# Side-chain substitutions in a minibinder against an IS200-like transposase domain

An exposed β-strand poses a double chemical problem: its backbone needs hydrogen-bond partners, while nearby nonpolar side chains need cover from water. Here a 63-residue minibinder meets such a site on a transposase IS200-like domain-containing protein from the Bacteroidota/Chlorobiota group. All structures and outcomes below are computed predictions, not experimental measurements.

Target sequence: MRIDREIFGLHLIIIPARNGRLPVSAAKELTTTTEHTALMFRFGFKAFHVCADHAHVLVTASAEDDIPAFINTLLERLREGIIVLGGPFRSFSWDEAVHVTLLPPWHVEILASFVRDQDHYHETYTLEQELDNVFRPNALEPPEEAREPRPAFSIGAAN

Starting binder: MLFSLIKNGNDAYISVKNDGKTTKKRIDLPKGKVSAKDGVLTITVALSDLDDLQKLVNLIFKQ

Predicted starting complex, target first:
Amino acid sequence: MRIDREIFGLHLIIIPARNGRLPVSAAKELTTTTEHTALMFRFGFKAFHVCADHAHVLVTASAEDDIPAFINTLLERLREGIIVLGGPFRSFSWDEAVHVTLLPPWHVEILASFVRDQDHYHETYTLEQELDNVFRPNALEPPEEAREPRPAFSIGAAN
Amino acid sequence: MLFSLIKNGNDAYISVKNDGKTTKKRIDLPKGKVSAKDGVLTITVALSDLDDLQKLVNLIFKQ
Repeated sequence: MRIDREIFGLHLIIIPARNGRLPVSAAKELTTTTEHTALMFRFGFKAFHVCADHAHVLVTASAEDDIPAFINTLLERLREGIIVLGGPFRSFSWDEAVHVTLLPPWHVEILASFVRDQDHYHETYTLEQELDNVFRPNALEPPEEAREPRPAFSIGAAN
Repeated sequence: MLFSLIKNGNDAYISVKNDGKTTKKRIDLPKGKVSAKDGVLTITVALSDLDDLQKLVNLIFKQ
């Protein structure tokens, strides 16, 4: 019996502990790890990007999926792939805080474009500014770029 | 589908608008930061508290 499932977007921002760095040169291998983990849990892979101080994960999921198991397994597999690089990475761990966004299905491709363009975005904005824009309520006088029509998930800038 | 968050004293509600229908479900306030902005819902959750994320997902998406 086939059961229709409600699909939603699951976006993660994950950050190295203790102001650590991510191995941007290994981004291809880390992307492969993320794709394989999504497949293992039957999540739909949409995008992954490694910046020097954080990474973005975007998948689709349903309410039937075990989200804690996916997140724990993904982060452990990524950590294992990072530690084996040695040197500054041999003691790598993730910060305990994960920033999770639940997205309607129609937003997923818009956010996927943002995730793929992270390097360009961070030419102007820091991670702190990215997170602040996500959590700042619409202020009495929002930043001018925030007043333009934009994707539902936008962090202070238009492309 | 659009998400919003409504706080009223110690009570919090997630409002979900989908295909012109709005449902409103009571939640326990998350321990970390939460934002319902531009039709999406963002929370900060500790790795030790991921069951809280699953409870929220179940509340929103399961009947």

Binder strand 5 pairs with the target backbone from E96 to L102, flanked by binder strand 4 and the binder's helix. Substitutions are always in the binder. Each candidate is compared with the baseline, the best design so far, which changes only where stated.

## V34L, L41Y, D51E and Q54N

V34 and D51 graze target F135 and P68, respectively, and L41 pairs with target L102. Helix residue Q54 touches target P68 and hydrogen-bonds to the target I67 backbone. On this prediction, the substitutions would make binding much weaker. The pose shifts, and N54 loses the hydrogen bond, perhaps because asparagine is too short.

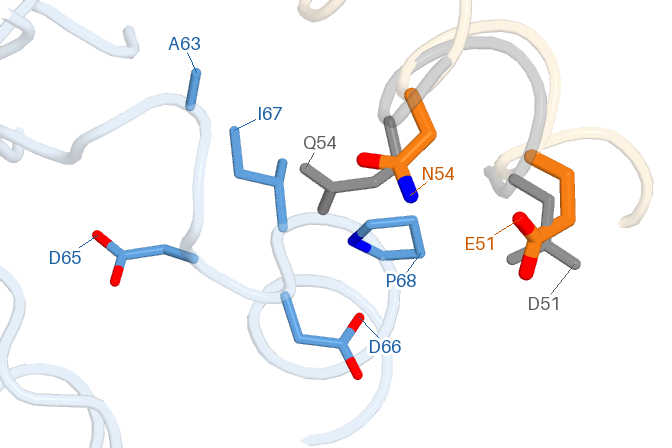
Q54N and D51E near target I67 and P68, with old side chains gray, new ones orange and target residues blue. Here and below, any dashes link polar atoms that lie close in one sampled model; some don't hold up in repeat predictions, and the text doesn't count them.

## F3Y and L41N

F3, in strand 1, rests on target L102 and P104, and L41 pairs with target L102. Scored against the target, this candidate shows a loss in predicted affinity. Y3 adds hydrogen bonds, but the pose shifts and N41 pairs with target F135 instead, suggesting disturbed strand alignment.

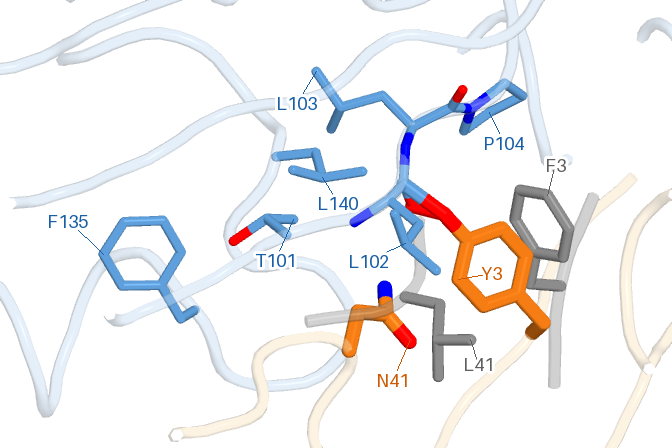
L41N and F3Y near target L102, P104 and F135.

## D38Y, V45N, L47Q and L53I

D38 grazes target H107, and V45 pairs with target V98. Loop residue L47 touches target L75, E96 and V98, and helix residue L53 touches target I67 and V100. Applied to the baseline, the set disfavors binding in the model. Backbone pairing survives, but I53 loses target I67, so poorer nonpolar packing may contribute.

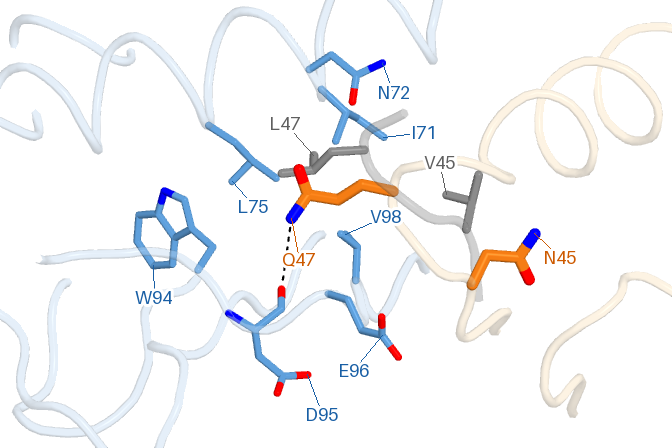
L47Q and V45N near target L75, E96 and V98.

## L41D and L47N

These leucines pair with target L102 and E96 at opposite ends of the strand. Their replacement is predicted to make binding much weaker. No reliable pose emerges, possibly because short polar side chains suit these nonpolar surroundings poorly.

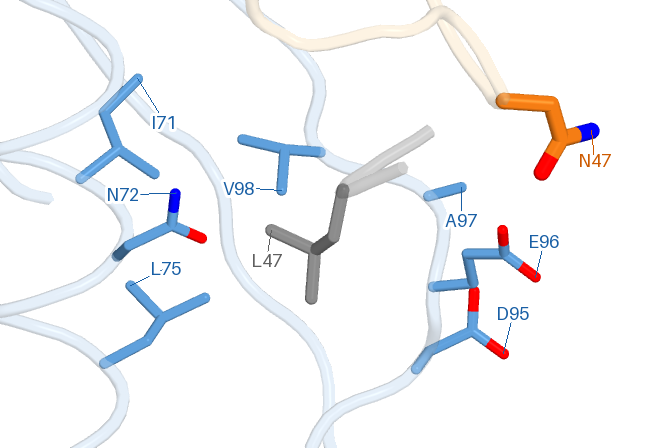
L47N laid onto the earlier design's pose, near target L75, E96 and V98.

## A12R, G32L, G39D and A46R

A12 and G32 make no lasting contact, loop residue G39 grazes target P104, and A46 touches target E96. The candidate shows a computed gain in affinity and becomes the baseline. In a shifted pose, D39 touches target P104 and hydrogen-bonds to target W106 and H107, whose ring NH groups can complement a carboxylate. This plausibly helps, although no substitution is isolated.

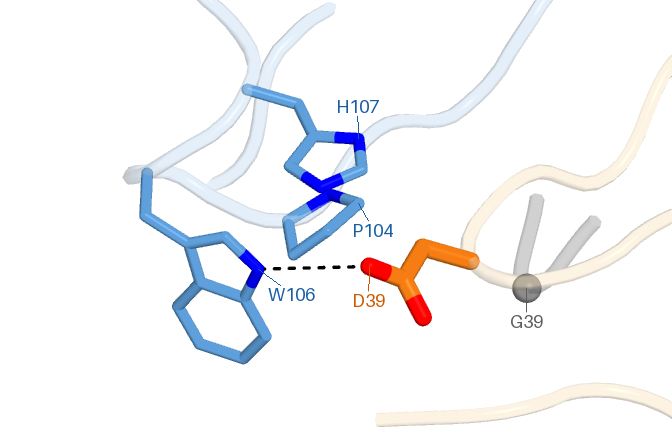
G39D near target P104, W106 and H107.

## Q54H and V57Y

Q54 hydrogen-bonds to the target I67 backbone, and V57, also in the helix, nestles among target F8, A63, I67 and L102. The pair disfavors binding in the model. H54 loses the hydrogen bond and Y57 keeps only target I67, suggesting that rings fit this face poorly.

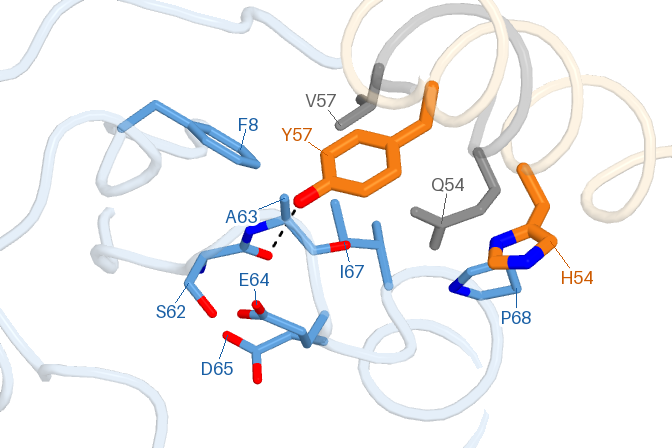
V57Y and Q54H near target F8, A63, I67 and P68.

## V34I and T44L

V34 grazes target L140, while T44 touches target H99 and F135 and hydrogen-bonds to the former. On this prediction, the pair would make binding stronger, and both are carried forward. I34 remains peripheral. L44 gives up the hydrogen bond but touches both rings, so nonpolar cover may be worth more here.

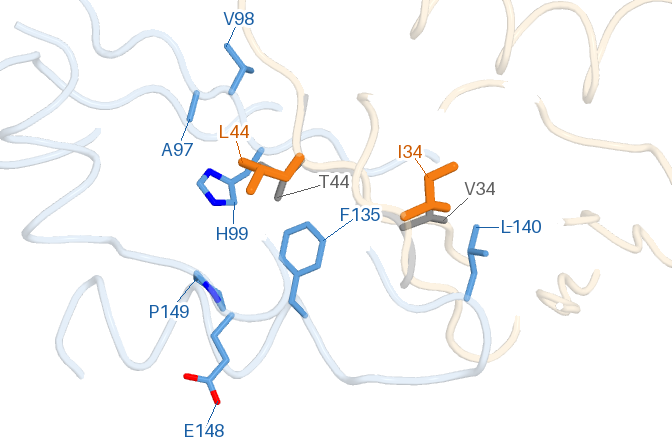
T44L and V34I near target H99, F135 and L140.

## K33F and S35A

Both strand 4 residues lie against target F135, and S35 hydrogen-bonds to the target R136 backbone. The candidate shows a loss in predicted affinity. F33 moves to target P142, P149 and R150, A35 lacks the bonding hydroxyl, and binder D39 loses its hydrogen bond. The new packing apparently does not compensate.

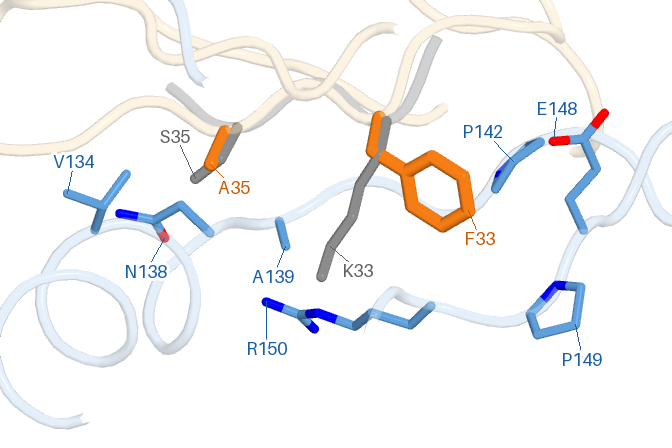
K33F and S35A near target A139, P142, P149 and R150.

## A36Q and L41F

A36 grazes target N138, and L41 both pairs with and packs against target L102. Applied to the baseline, the pair is expected to disfavor binding. Q36 finds no partner. F41 keeps the backbone pairing but loses the packing, suggesting that leucine's shape fits better.

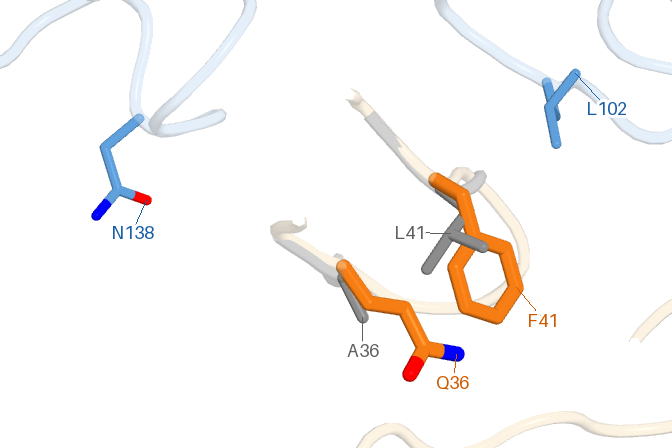
L41F and A36Q near target L102 and N138.

## L5W and D39S

L5, in strand 1, touches target L140, while D39 touches target P104 and W106 and hydrogen-bonds to target H107. On this prediction, binding would be weaker. W5 loses its contact and S39 loses the hydrogen bond, and either could explain the decline.

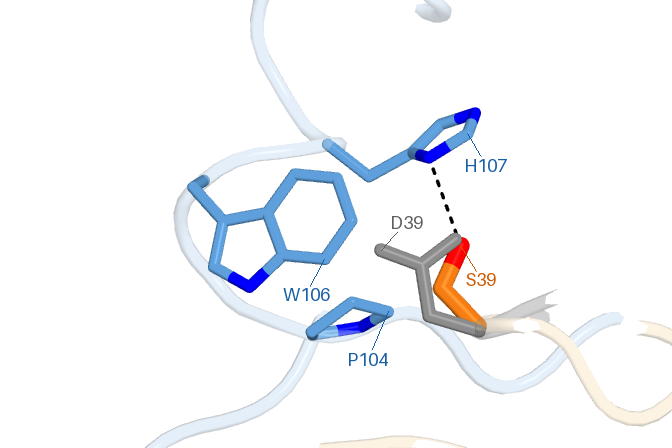
D39S near target P104, W106 and H107.

## L44W and S48Y

L44 covers target H99 and F135, and the backbone of loop residue S48 hydrogen-bonds to target E96. The computed result is a loss in affinity. W44 also reaches target A97, but Y48 loses contact and binder L5 leaves target L140. These losses may outweigh the added coverage.

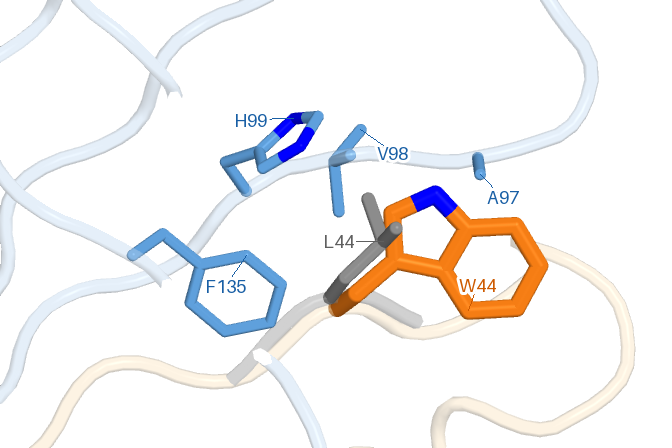
L44W near target A97, H99 and F135.

## I34K and K62R

I34 grazes target L140, and K62, near the binder's end, touches target A63 and E64. The pair strongly disfavors binding in the model. R62 keeps only target A63, and the shifted pose separates binder K33 and S35 from target F135. A charge at position 34 may unsettle strand 4.

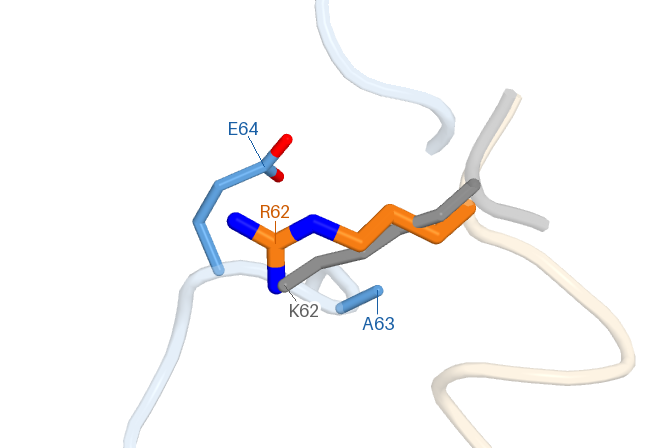
K62R near target A63 and E64.

## R12L, I34M, I43Q and S48T

In this baseline, R12 contacts target L140 and E141, I34 grazes target L140, and S48 bonds to target E96. I43 pairs with target V100 and packs against it and target L102. Predicted binding is much weaker, with no dependable pose. Burying a polar glutamine mid-strand is one plausible cause.

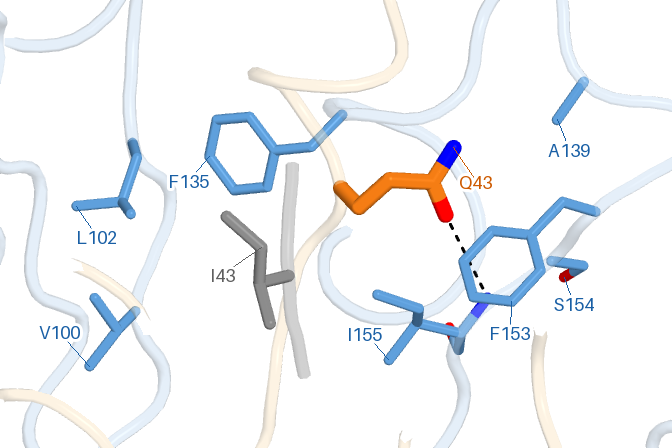
I43Q near target V100, L102 and F135.

## I43V and F61Y

I43 packs against target V100 and L102, and helix residue F61 touches target F8. The candidate shows essentially no change in predicted affinity and is not kept. The smaller V43 retains only backbone pairing, while Y61 adds target L102, so the effects may cancel.

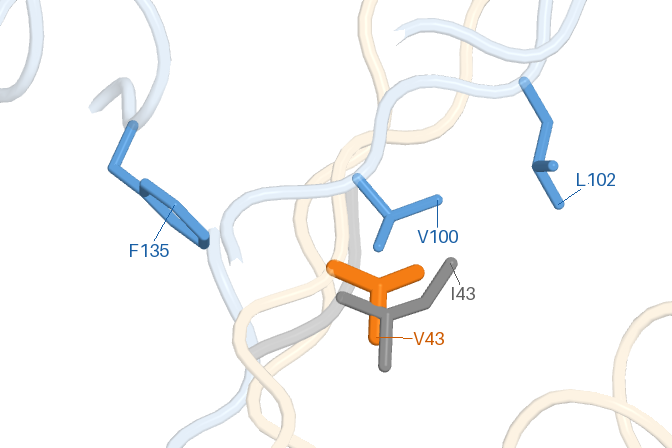
I43V near target V100 and L102.

## K31G and F61Y

Loop residue K31 has no lasting contact, and F61 touches target F8. Applied to the baseline, the pair favors binding in the model and is carried forward. Y61 again reaches target L102, now with binder I43 intact. That packing may explain the gain, though G31, which touches nothing steadily, could act through loop geometry.

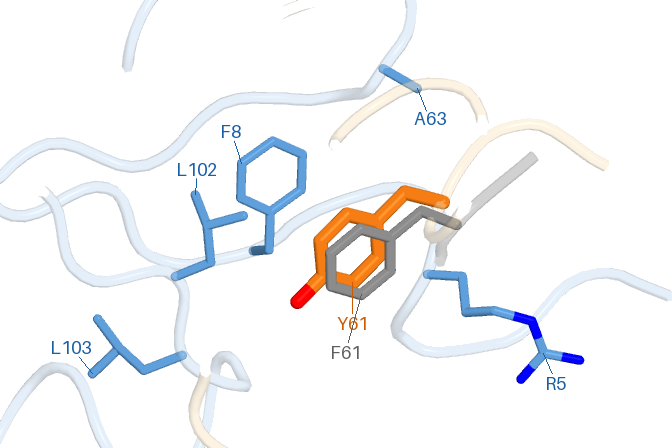
F61Y near target F8 and L102.

## L5F, K33A, D39L and L47F

L5 touches target L140, K33 target F135, D39 target P104 and H107, and L47 target L75, E96 and V98. On this prediction, the set would make binding much weaker. The pose shifts, F5 and A33 lose contact, L39 cannot hydrogen-bond to target H107, and F47 loses target V98. The damage is probably cumulative.

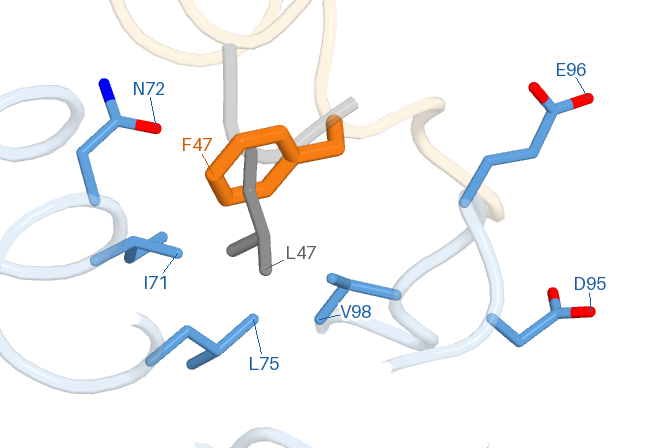
L47F near target L75, E96 and V98.

## K33F, T42M, L44V and V45K

K33 touches target F135, and T42 touches target V134 and F135, hydrogen-bonding to the V134 backbone. L44 covers target H99, and V45 pairs with target V98. The candidate shows a large loss in computed affinity. Packing broadens, but M42 loses the hydrogen bond and K45 brings charge near nonpolar residues, either of which could be costly.

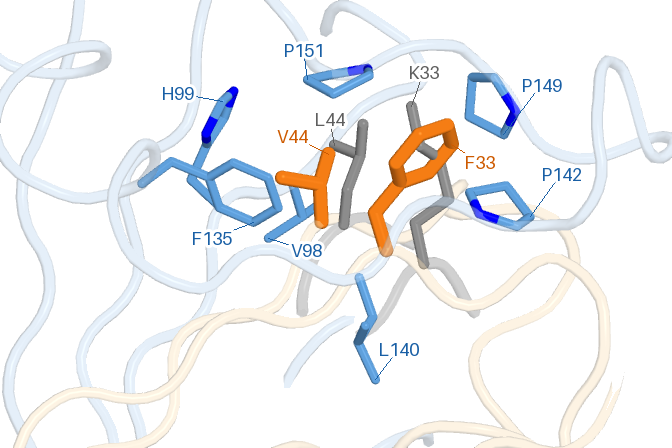
K33F and L44V near target H99, F135 and P142.

## L5I, L41A, R46H and D51N

L5 touches target L140 and L41 target L102, while R46 and D51 graze target E96 and P68, respectively. The set is expected to disfavor binding. These contacts persist, but elsewhere binder S35 stops packing on target F135, D39 loses its hydrogen bond, and Y61 leaves target L102. The cost may therefore be indirect.

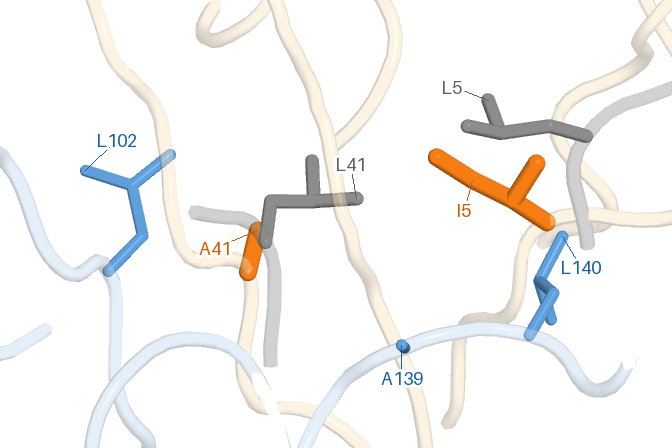
L41A and L5I near target L102 and L140.

## N18K, V40I, T42N and L47Q

N18, in strand 2, has no lasting contact, and V40 grazes target T101 to P104 and H107. T42 hydrogen-bonds to target V134, and L47 touches target L75, E96 and V98. On this prediction, binding would be about the same, so the baseline stands.

In a shifted pose, K18 forms a salt bridge with target E6, and I40 packs against target H107. N42 keeps its hydrogen bond and adds target T101, while Q47 bonds to the target D95 backbone. These gains may offset lost packing, including that on target V98.

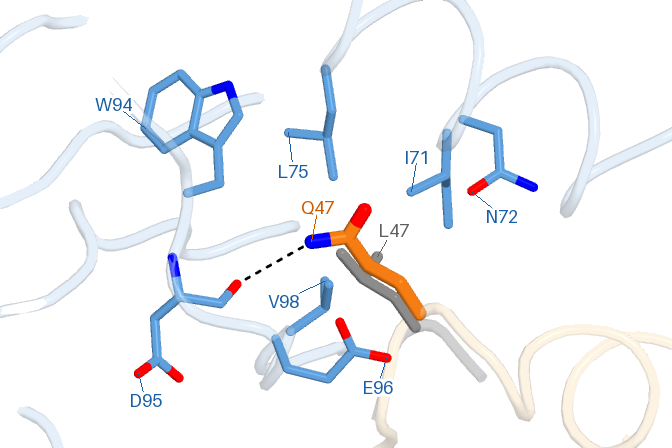
L47Q near target L75, D95, E96 and V98.

## The final design

The best design carries A12R, K31G, G32L, V34I, G39D, T44L, A46R and F61Y. Its modelled interface is confident, and it is predicted to bind far better than the starting binder.

Final binder: MLFSLIKNGNDRYISVKNDGKTTKKRIDLPGLKISAKDDVLTILVRLSDLDDLQKLVNLIYKQ

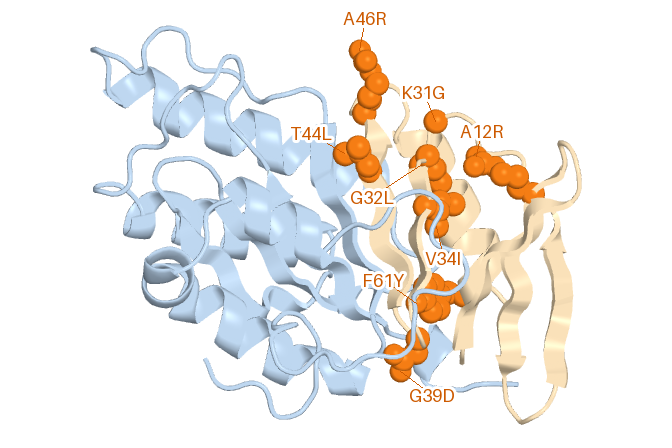
The final complex, with the target pale blue, the binder pale orange and side chains that differ from the start as orange spheres.

## What the target wants

Because substitutions come in groups, these preferences are inferences. The predictions favor backbone pairing of binder positions 41, 43, 45 and 47 with target L102, V100, V98 and E96. Aliphatic side chains suit these positions, particularly L41 and I43, although glutamine can be tolerated at 47. Binder L44 covers target H99, while binder L50, L53, V57 and Y61 cover the largely nonpolar face around target I71, V100, I67 and F8.

Favored polar contacts join binder D39 to target H107, and binder S35, T42 and Q54 to the target backbone. Binder K33 and L5 add packing on target F135 and L140.

The predictions discourage removing those hydrogen bonds, placing charge at binder positions 34, 41 or 45, and introducing aromatic bulk at 5, 33, 41, 44, 47 or 57. Added contacts alone do not ensure higher predicted affinity.